# Design review: a nanobody against a Neolewinella thioredoxin family protein

The target, a thioredoxin family protein from Neolewinella: MSHLSEHKSLSDSSLNLWLNQSDQQLVLVVFKADWAGGVAILKGFIDKILIEMPGVQVYWVDVESNKDLSLSFGINQIPSIIMLRDHEVVDHINGILPRRKLSARMARHL

The starting nanobody (both chains are numbered sequentially): QVQLVESGGGLVQPGRSLRLSCAASGYPVHLFNMAWYRQAPGKQRELVASISALGSTNYADSVKGRFTISRDNGKNTVYLQMNSLKPEDTAVYYCNVGLGSYWGQGTQVTVSS

Predicted structure:
């Protein structure tokens, strides 16, 4: 069975999944690309934060494979983070924040 | 397929007001960056106003203080309130999602005496 494609609708199954999960927990959608540096550093920060902040769901999205979705969220720096909670965008971080600042931003929306 | 329908345009005298509406079909306007662009005959489309998912707004210098972008998530609609209209505001106004990914058909605004 083939999956429905984002290019037909912006309300695809992935976006709906993230929104539904955001009713129960903070969801981070992290936009990345092979050509953009710093992704490994950000992953390390997130991994350490999640040790102390259980119940946060993180999704990694490649912008080259998801151009329409990336543009719809207004992604113009890579990496970037969209935070979802209760079916809303609650934060948008361009680039990489120091770990403590990222943790503080996430904690606001638990 | 995303559908954006602009409405509220018309012919008005200088100094008057209009409110444009952009109704999105099956597309949650509160999750994404939304914008109004305009295009006058013989010119390129230009950004007029934008509103982010977080509510931050930006305006072209030519419309600051006169135009206001807003949205009503319950009606899934984005608005452009245009006050103190000038002949220079004459254009087709387009609603846009995703910094150029999807466009409506546009609504004509004509400001003339």
């Amino acid at each position: 069975m083939s999956h429905l494609s984002e290019h037909k609708s912006l309300s695809d199954s992935s976006l709906n999944l993230w929104l539904n999960q955001s009713d129960q927990q903070l969801v981070l959608v992290v936009f990345k690309a092979d050509w953009a540096g710093g992704v490994a550093i950000l992953k390390g920060f997130i991994d350490k934060i999640l040790i102390e902040m259980p119940g946060v769901q993180v999704y990694w999205v490649d912008v080259e494979s998801n151009k329409d979705l990336s543009l719809s969220f207004g992604i113009n720096q890579i990496p970037s983070i969209i935070m979802l909670r209760d079916h809303e965008v609650v934060d948008h971080i361009n680039g990489i924040l120091p770990r403590r600042k990222l943790s503080a931003r996430m904690a606001r929306h638990l | 397929q995303v559908q954006l329908v602009e409405s509220g345009g018309g012919l008005v005298q200088p100094g008057r007001s209009l409110r444009l509406s952009c109704a999105a079909s099956g597309y949650p306007v509160h999750l994404f960056n939304m914008a109004w662009y305009r295009q006058a005959p013989g010119k390129q489309r230009e950004l007029v106003a934008s509103i982010s998912a977080l509510g931050s707004t930006n305006y072209a210098d030519s419309v600051k203080g006169r135009f206001t972008i807003s949205r009503d998530n319950g009606k899934n609609t984005v608005y452009l309130q245009m006050n103190s209209l000038k002949p220079e505001d004459t254009a087709v106004y387009y609603c846009n999602v995703g910094l150029g990914s999807y466009w409506g058909q546009g609504t004509q605004v004509t400001v003339s005496s």

All structures and binding effects described here came from a prediction model, not from experiments.

## Trial 1: Leu54Phe + Gly98Ser

The binder's Leu54, in CDR2, lay against target strand residues Val89, Val90 and Asp91, while Gly98, in CDR3, grazed the target's Leu71 and Ser72. The pair was predicted to diminish binding sharply, and the starting design remained the parent, the best so far. No reliable pose emerged. Both swaps added bulk, so either could have crowded the interface.

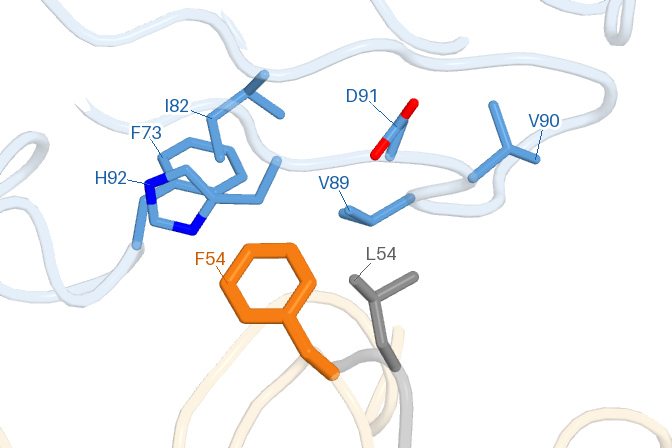
Leu54Phe near target Val89, Val90 and Asp91, with the old side chain gray, the new one orange and target residues blue. Throughout, dashed lines are the polar contacts of just the one model drawn; the text follows the consensus of the predictions, so the two can differ.

## Trial 2: Tyr102Leu

Tyr102, in the binder's CDR3, only brushed target Asp68. The swap was predicted to be harmless but no help, and was not kept. Leucine made no lasting contact, suggesting that the ring contributed little in this parent.

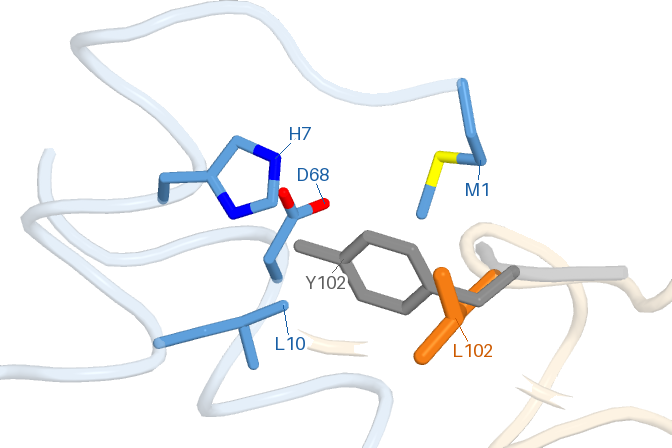
Tyr102Leu near target Leu10 and Asp68.

## Trial 3: Phe32Leu + Tyr102Arg

The binder's Phe32, in CDR1, rested on target helix residues Ser72 and Phe73, and Tyr102 skimmed Asp68. By the model, this variant was far less likely to bind, and it was dropped. It had no dependable pose. Losing aromatic packing on Phe73 was a plausible cause, though the arginine could not be cleared.

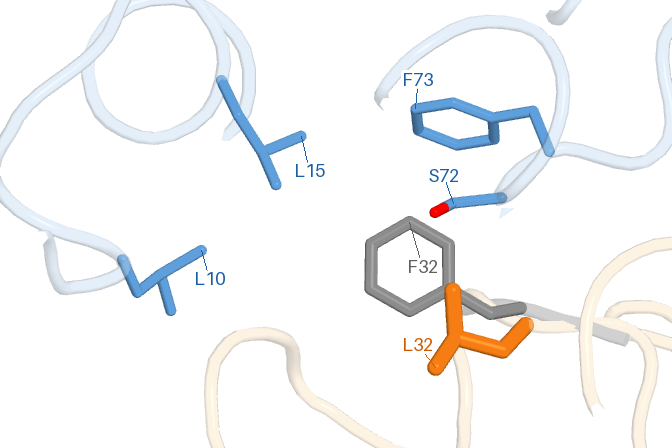
Phe32Leu near target Ser72 and Phe73.

## Trial 4: Asn33Leu

The binder's Asn33, in CDR1, shared a backbone-to-backbone hydrogen bond with target Ser72. Leucine was predicted to boost binding, and this design became the parent. The bond survived, and Leu33 also packed on target Gly74, whose exposed backbone probably suited a nonpolar cover. Elsewhere, binder Leu31 reached target Val89, Phe32 reached Leu15, and Leu99 formed a backbone hydrogen bond with Leu71.

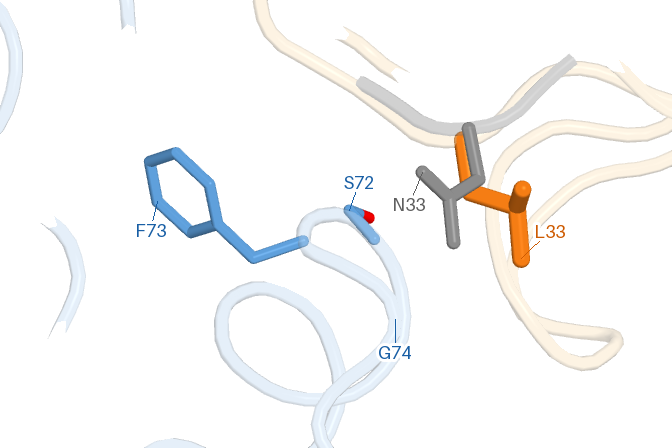
Asn33Leu near target Ser72, Phe73 and Gly74.

## Trial 5: Ser101Asn

Ser101, in the binder's CDR3, hydrogen-bonded to target Ser72 and the backbone of Asp68. The variant was predicted to bind much worse and was set aside. Asparagine kept neither bond and merely grazed Asp68, perhaps being too long for the spot. Binder His30 gained target Glu88, but Phe32 lost its packing on Leu15, Leu99 on Gly74 and Tyr102 on Asp68.

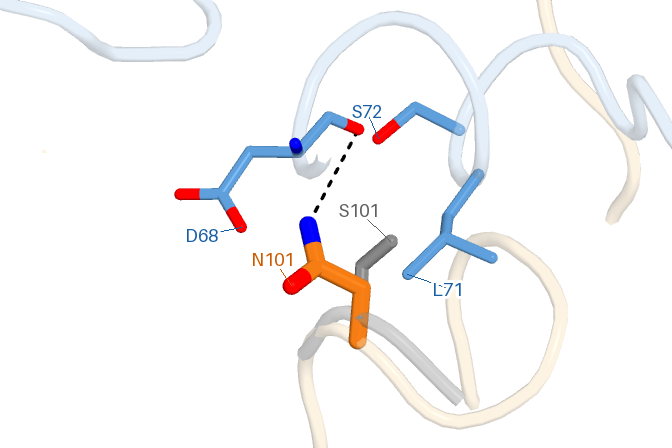
Ser101Asn near target Asp68, Leu71 and Ser72.

## Trial 6: Gly98Asp

The binder's Gly98 sat in light contact with target Leu71 and Ser72. Aspartate was predicted to be very harmful, so glycine stayed. The model could not place the variant with confidence. There may have been no room for a side chain so near the helix, or the loop may have needed glycine's flexibility.

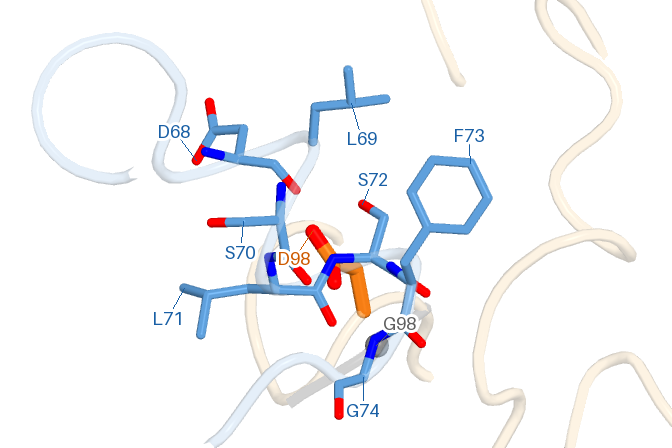
Gly98Asp laid onto the parent's pose, near target Leu71 and Ser72.

## Trial 7: Leu54Ile + Gly98Arg

Binder Leu54 covered target Val89 through Asp91, and Gly98 skimmed Leu71 and Ser72. Together the swaps were predicted to diminish binding severely, and neither was kept. The pose became uncertain. A long arginine in place of glycine was the likelier culprit, but isoleucine was not tested separately.

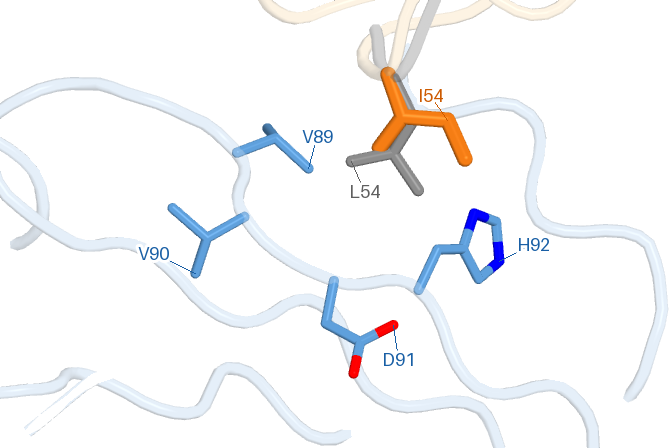
Leu54Ile laid onto the parent's pose, near target Val89 through His92.

## Trial 8: Leu54Lys

The binder's Leu54 packed along the target strand at Val89, Val90 and Asp91. With lysine there, the design was predicted to bind far worse, and the parent stood. No convincing pose remained. Although Asp91 offered an opposite charge, the valines apparently needed a hydrophobic partner.

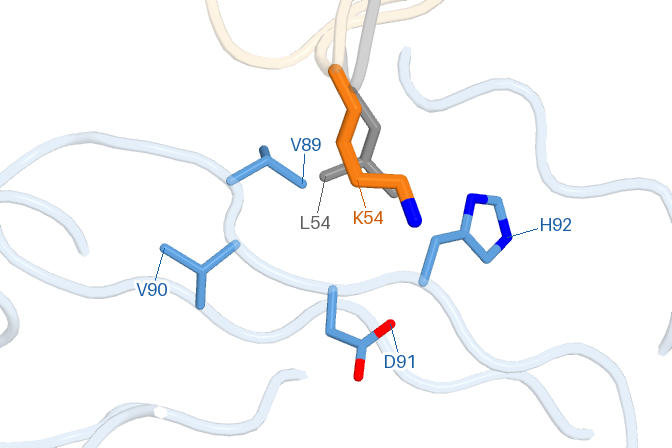
Leu54Lys laid onto the parent's pose, near target Val89, Val90 and Asp91.

## Trial 9: Leu31Phe

Leu31, in the binder's CDR1, nestled against target Leu19, Glu88 and Val89. The model judged the variant much less likely to bind, and leucine was retained. It gave no trustworthy pose. Since both residues are hydrophobic, the larger, rigid ring probably fitted poorly between helix and strand.

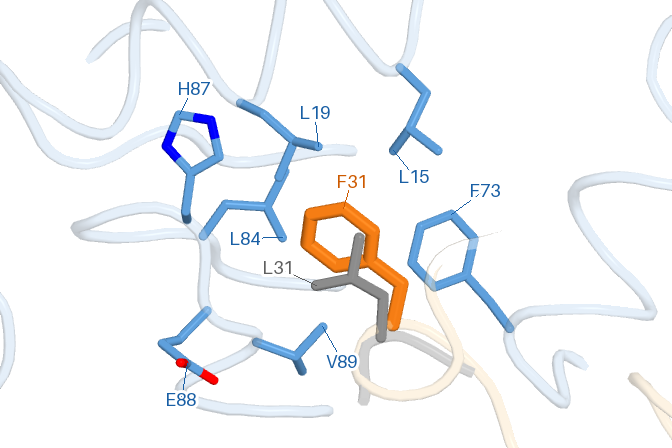
Leu31Phe laid onto the parent's pose, near target Leu19, Glu88 and Val89.

## Trial 10: Leu33Asn + Ser101Glu

Binder Leu33 touched target Gly74 and bonded to the Ser72 backbone, while Ser101 hydrogen-bonded to Asp68 and Ser72. The combination was predicted to be highly harmful and was discarded. No clear pose was found. It undid an earlier gain and put a negative charge near Asp68, and both may have mattered.

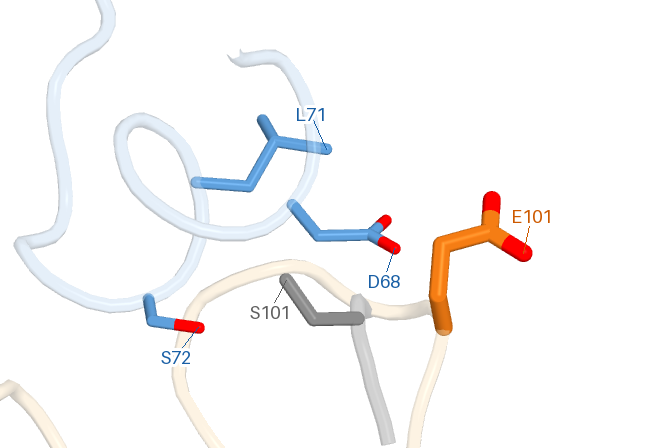
Ser101Glu laid onto the parent's pose, near target Asp68, Leu71 and Ser72.

## Trial 11: Leu54Phe + Gly98Asn

The binder's Leu54 leaned on target Val89 through Asp91, with Gly98 just reaching Leu71 and Ser72. Binding was predicted to diminish greatly, leaving the parent unchanged. The model settled on no pose. This fitted a need for glycine at 98, though the phenylalanine's share remained unknown.

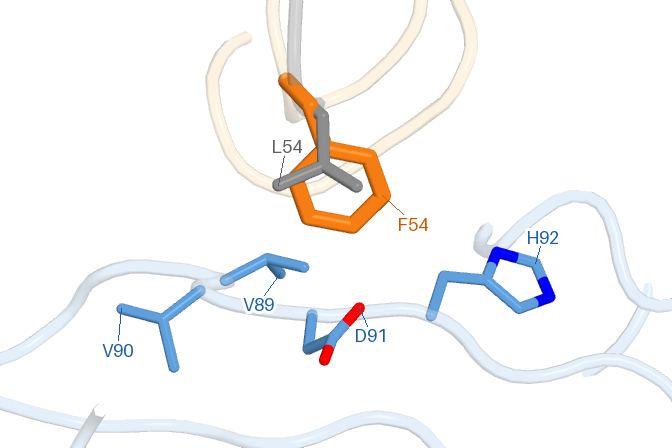
Leu54Phe laid onto the parent's pose, near target Val89 through His92.

## Trial 12: Ser101Val

Binder Ser101 made hydrogen bonds to target Ser72 and the Asp68 backbone. Valine was predicted to be helpful and joined Leu33 in the new parent. It traded those bonds for packing on Asp68 and Leu71, suggesting that compact size mattered more here than polarity. Binder Leu54 gained target His92, while Leu31 lost its packing on Val89, Val97 on Ser72 and Tyr102 on Asp68.

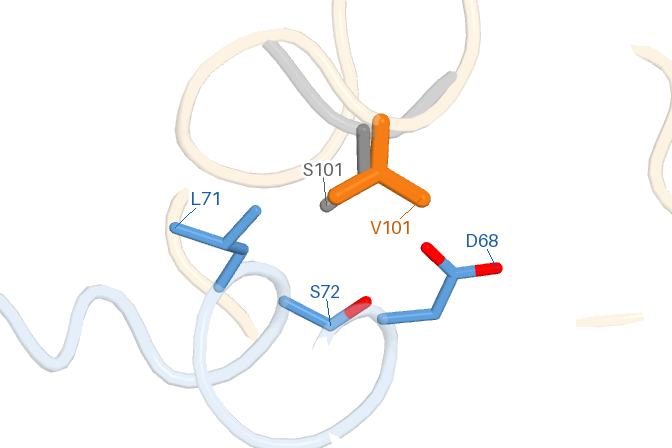
Ser101Val near target Asp68, Leu71 and Ser72.

## Trial 13: Asn58Asp

Asn58, in the binder's CDR2, had no consistent contact with the target. The variant was about as likely to bind, by the model, and was not adopted. Aspartate made no steady contact either, so its charge was probably too distant to matter.

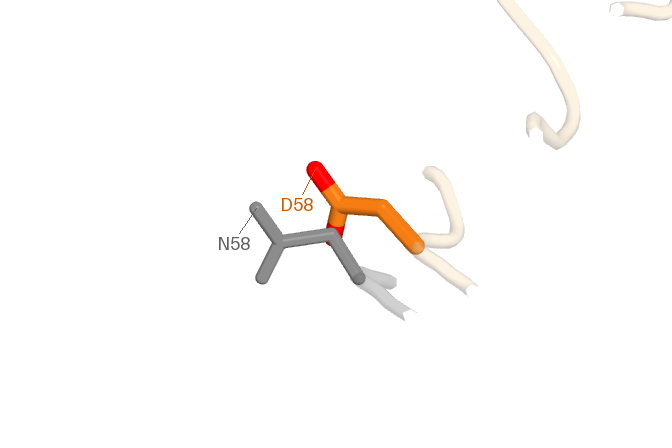
Asn58Asp, with no target residue close enough to draw.

## Trial 14: Gly26Ser

The binder's Gly26, in CDR1, stood clear of the target. Serine was predicted to leave binding essentially unchanged, so the parent kept glycine. Ser26 also stayed off the interface, which likely explained the tolerance, although binder Leu31 regained target Val89.

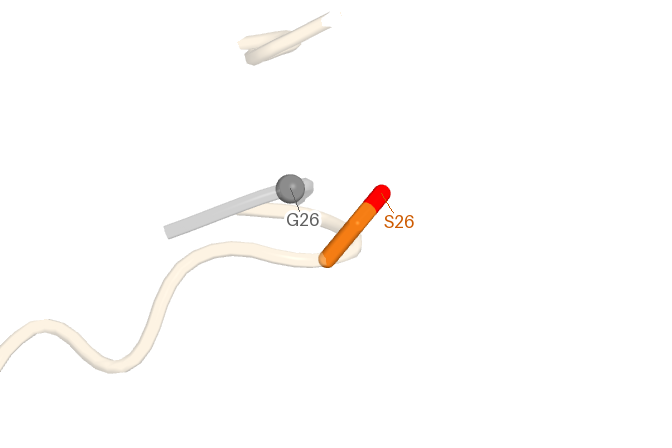
Gly26Ser, with no target residue near enough to show.

## Trial 15: Phe32Leu + Leu54Glu

Binder Phe32 packed on target Leu15, Ser72 and Phe73, and Leu54 on Val89 through His92. This pair was predicted to bind much worse and was rejected. Its placement was unreliable. Shrinking one hydrophobic anchor could have been responsible, as could putting an acid beside the valines and Asp91.

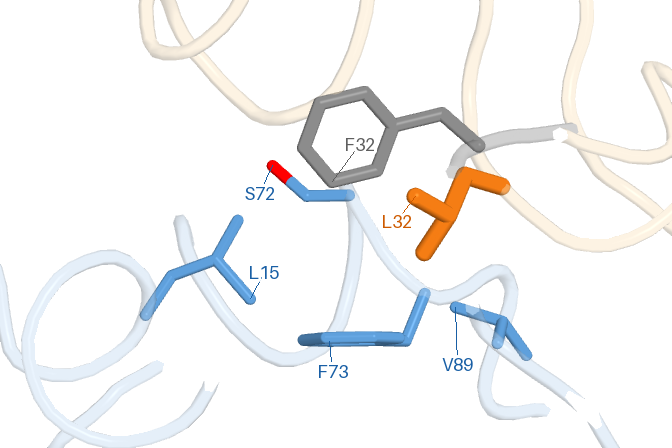
Phe32Leu near target Leu15, Ser72 and Phe73.

## Trial 16: Phe32Ser + Leu33Ser

The binder's Phe32 sat against target Leu15, Ser72 and Phe73, while Leu33 covered Gly74 and bonded to the Ser72 backbone. The swaps were predicted to be strongly harmful and were not carried forward. Ser32 hydrogen-bonded to the Ser72 backbone, but Ser33 only brushed Ser72 and Gly74. Binder Leu31 lost target Glu88, and Leu99 lost its bond and packing with Leu71. New contacts from Tyr27 to target Ser72 and His30 to Glu88 apparently could not offset the missing hydrophobic bulk.

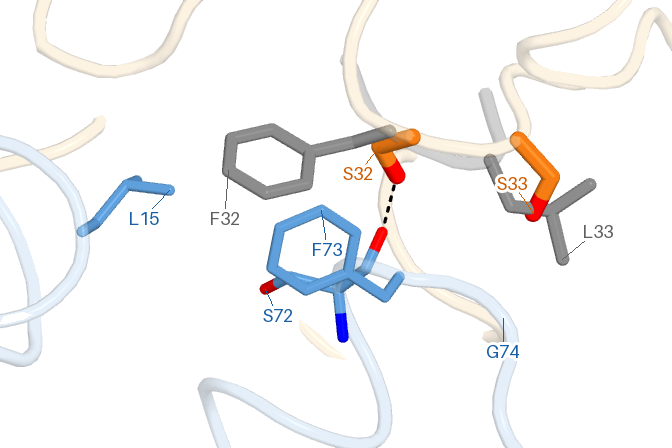
Phe32Ser + Leu33Ser near target Leu15, Ser72, Phe73 and Gly74.

## Trial 17: Val101Glu

Binder Val101 rested on target Asp68 and Leu71. Glutamate made binding far less likely, by the model, and valine stayed. No credible pose was left. Its length and repulsion from Asp68 were probable causes, suggesting that it had also contributed in trial 10.

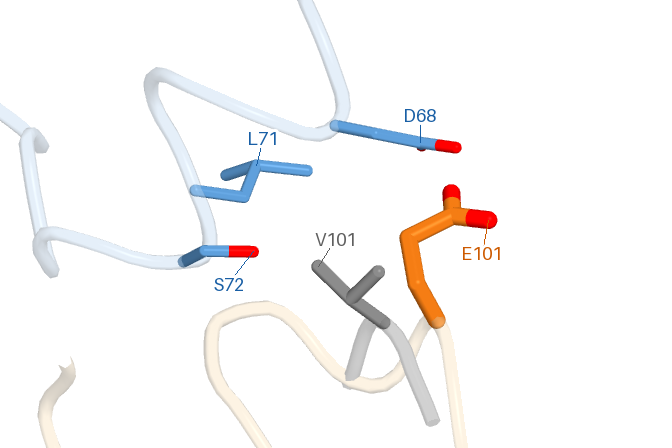
Val101Glu laid onto the parent's pose, near target Asp68, Leu71 and Ser72.

## Trial 18: Asn58Asp + Val97Gly

The binder's Asn58 lay away from the target, and Val97, in CDR3, barely reached target Ser72. The variant was predicted to bind better and became the parent. Neither new residue held a target contact, but binder Tyr27 now packed on target Ser72, and Phe32 on Leu69. Because Asn58Asp alone had made no difference, Val97Gly probably drove the gain, perhaps by letting the loops settle closer.

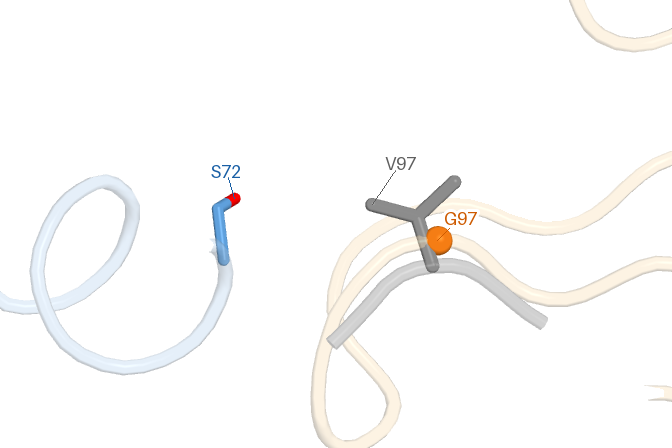
Val97Gly near target Ser72.

## The resulting design

The best design carried Asn33Leu + Asn58Asp + Val97Gly + Ser101Val. It was predicted to bind far better than the start, with a confidently modelled interface.

Its sequence: QVQLVESGGGLVQPGRSLRLSCAASGYPVHLFLMAWYRQAPGKQRELVASISALGSTDYADSVKGRFTISRDNGKNTVYLQMNSLKPEDTAVYYCNGGLGVYWGQGTQVTVSS

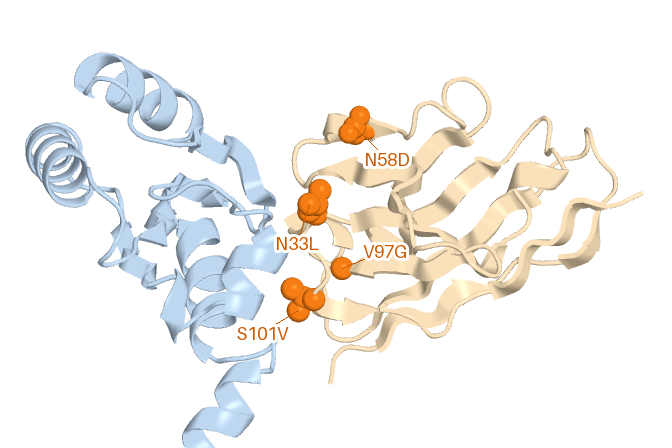
The final complex, with the target pale blue, the binder pale orange and side chains that differ from the start as orange spheres.

## What the predictions favored

The predictions favored well-fitted hydrophobic side chains on two target surfaces. Along the Asp68 to Gly74 stretch, binder Leu33 and Leu99 covered Gly74 and made backbone hydrogen bonds to Ser72 and Leu71, respectively. Val101 packed on Asp68 and Leu71. Phe32 met target Leu10, Leu69, Ser72 and Phe73, and its ring appeared worth keeping, though it was never swapped alone. Binder Tyr27 hydrogen-bonded to Ser72 and, like Tyr102, touched Leu10.

Around the target strand, binder Leu31 packed on Leu19, Glu88 and Val89, Ala53 on Val89, and Leu54 on Val89 through Asp91. His30 hydrogen-bonded to the target's His87 backbone.

On the binder, the predictions favored leucine at 31, 33 and 54, compact valine at 101, and glycine at 98 and probably 97, while 26 and 58 tolerated the modest swaps tried. They argued against a bulky ring at 31, a charge at 54, a side chain at 98, paired serines at 32 and 33, and longer polar or acidic residues at 101.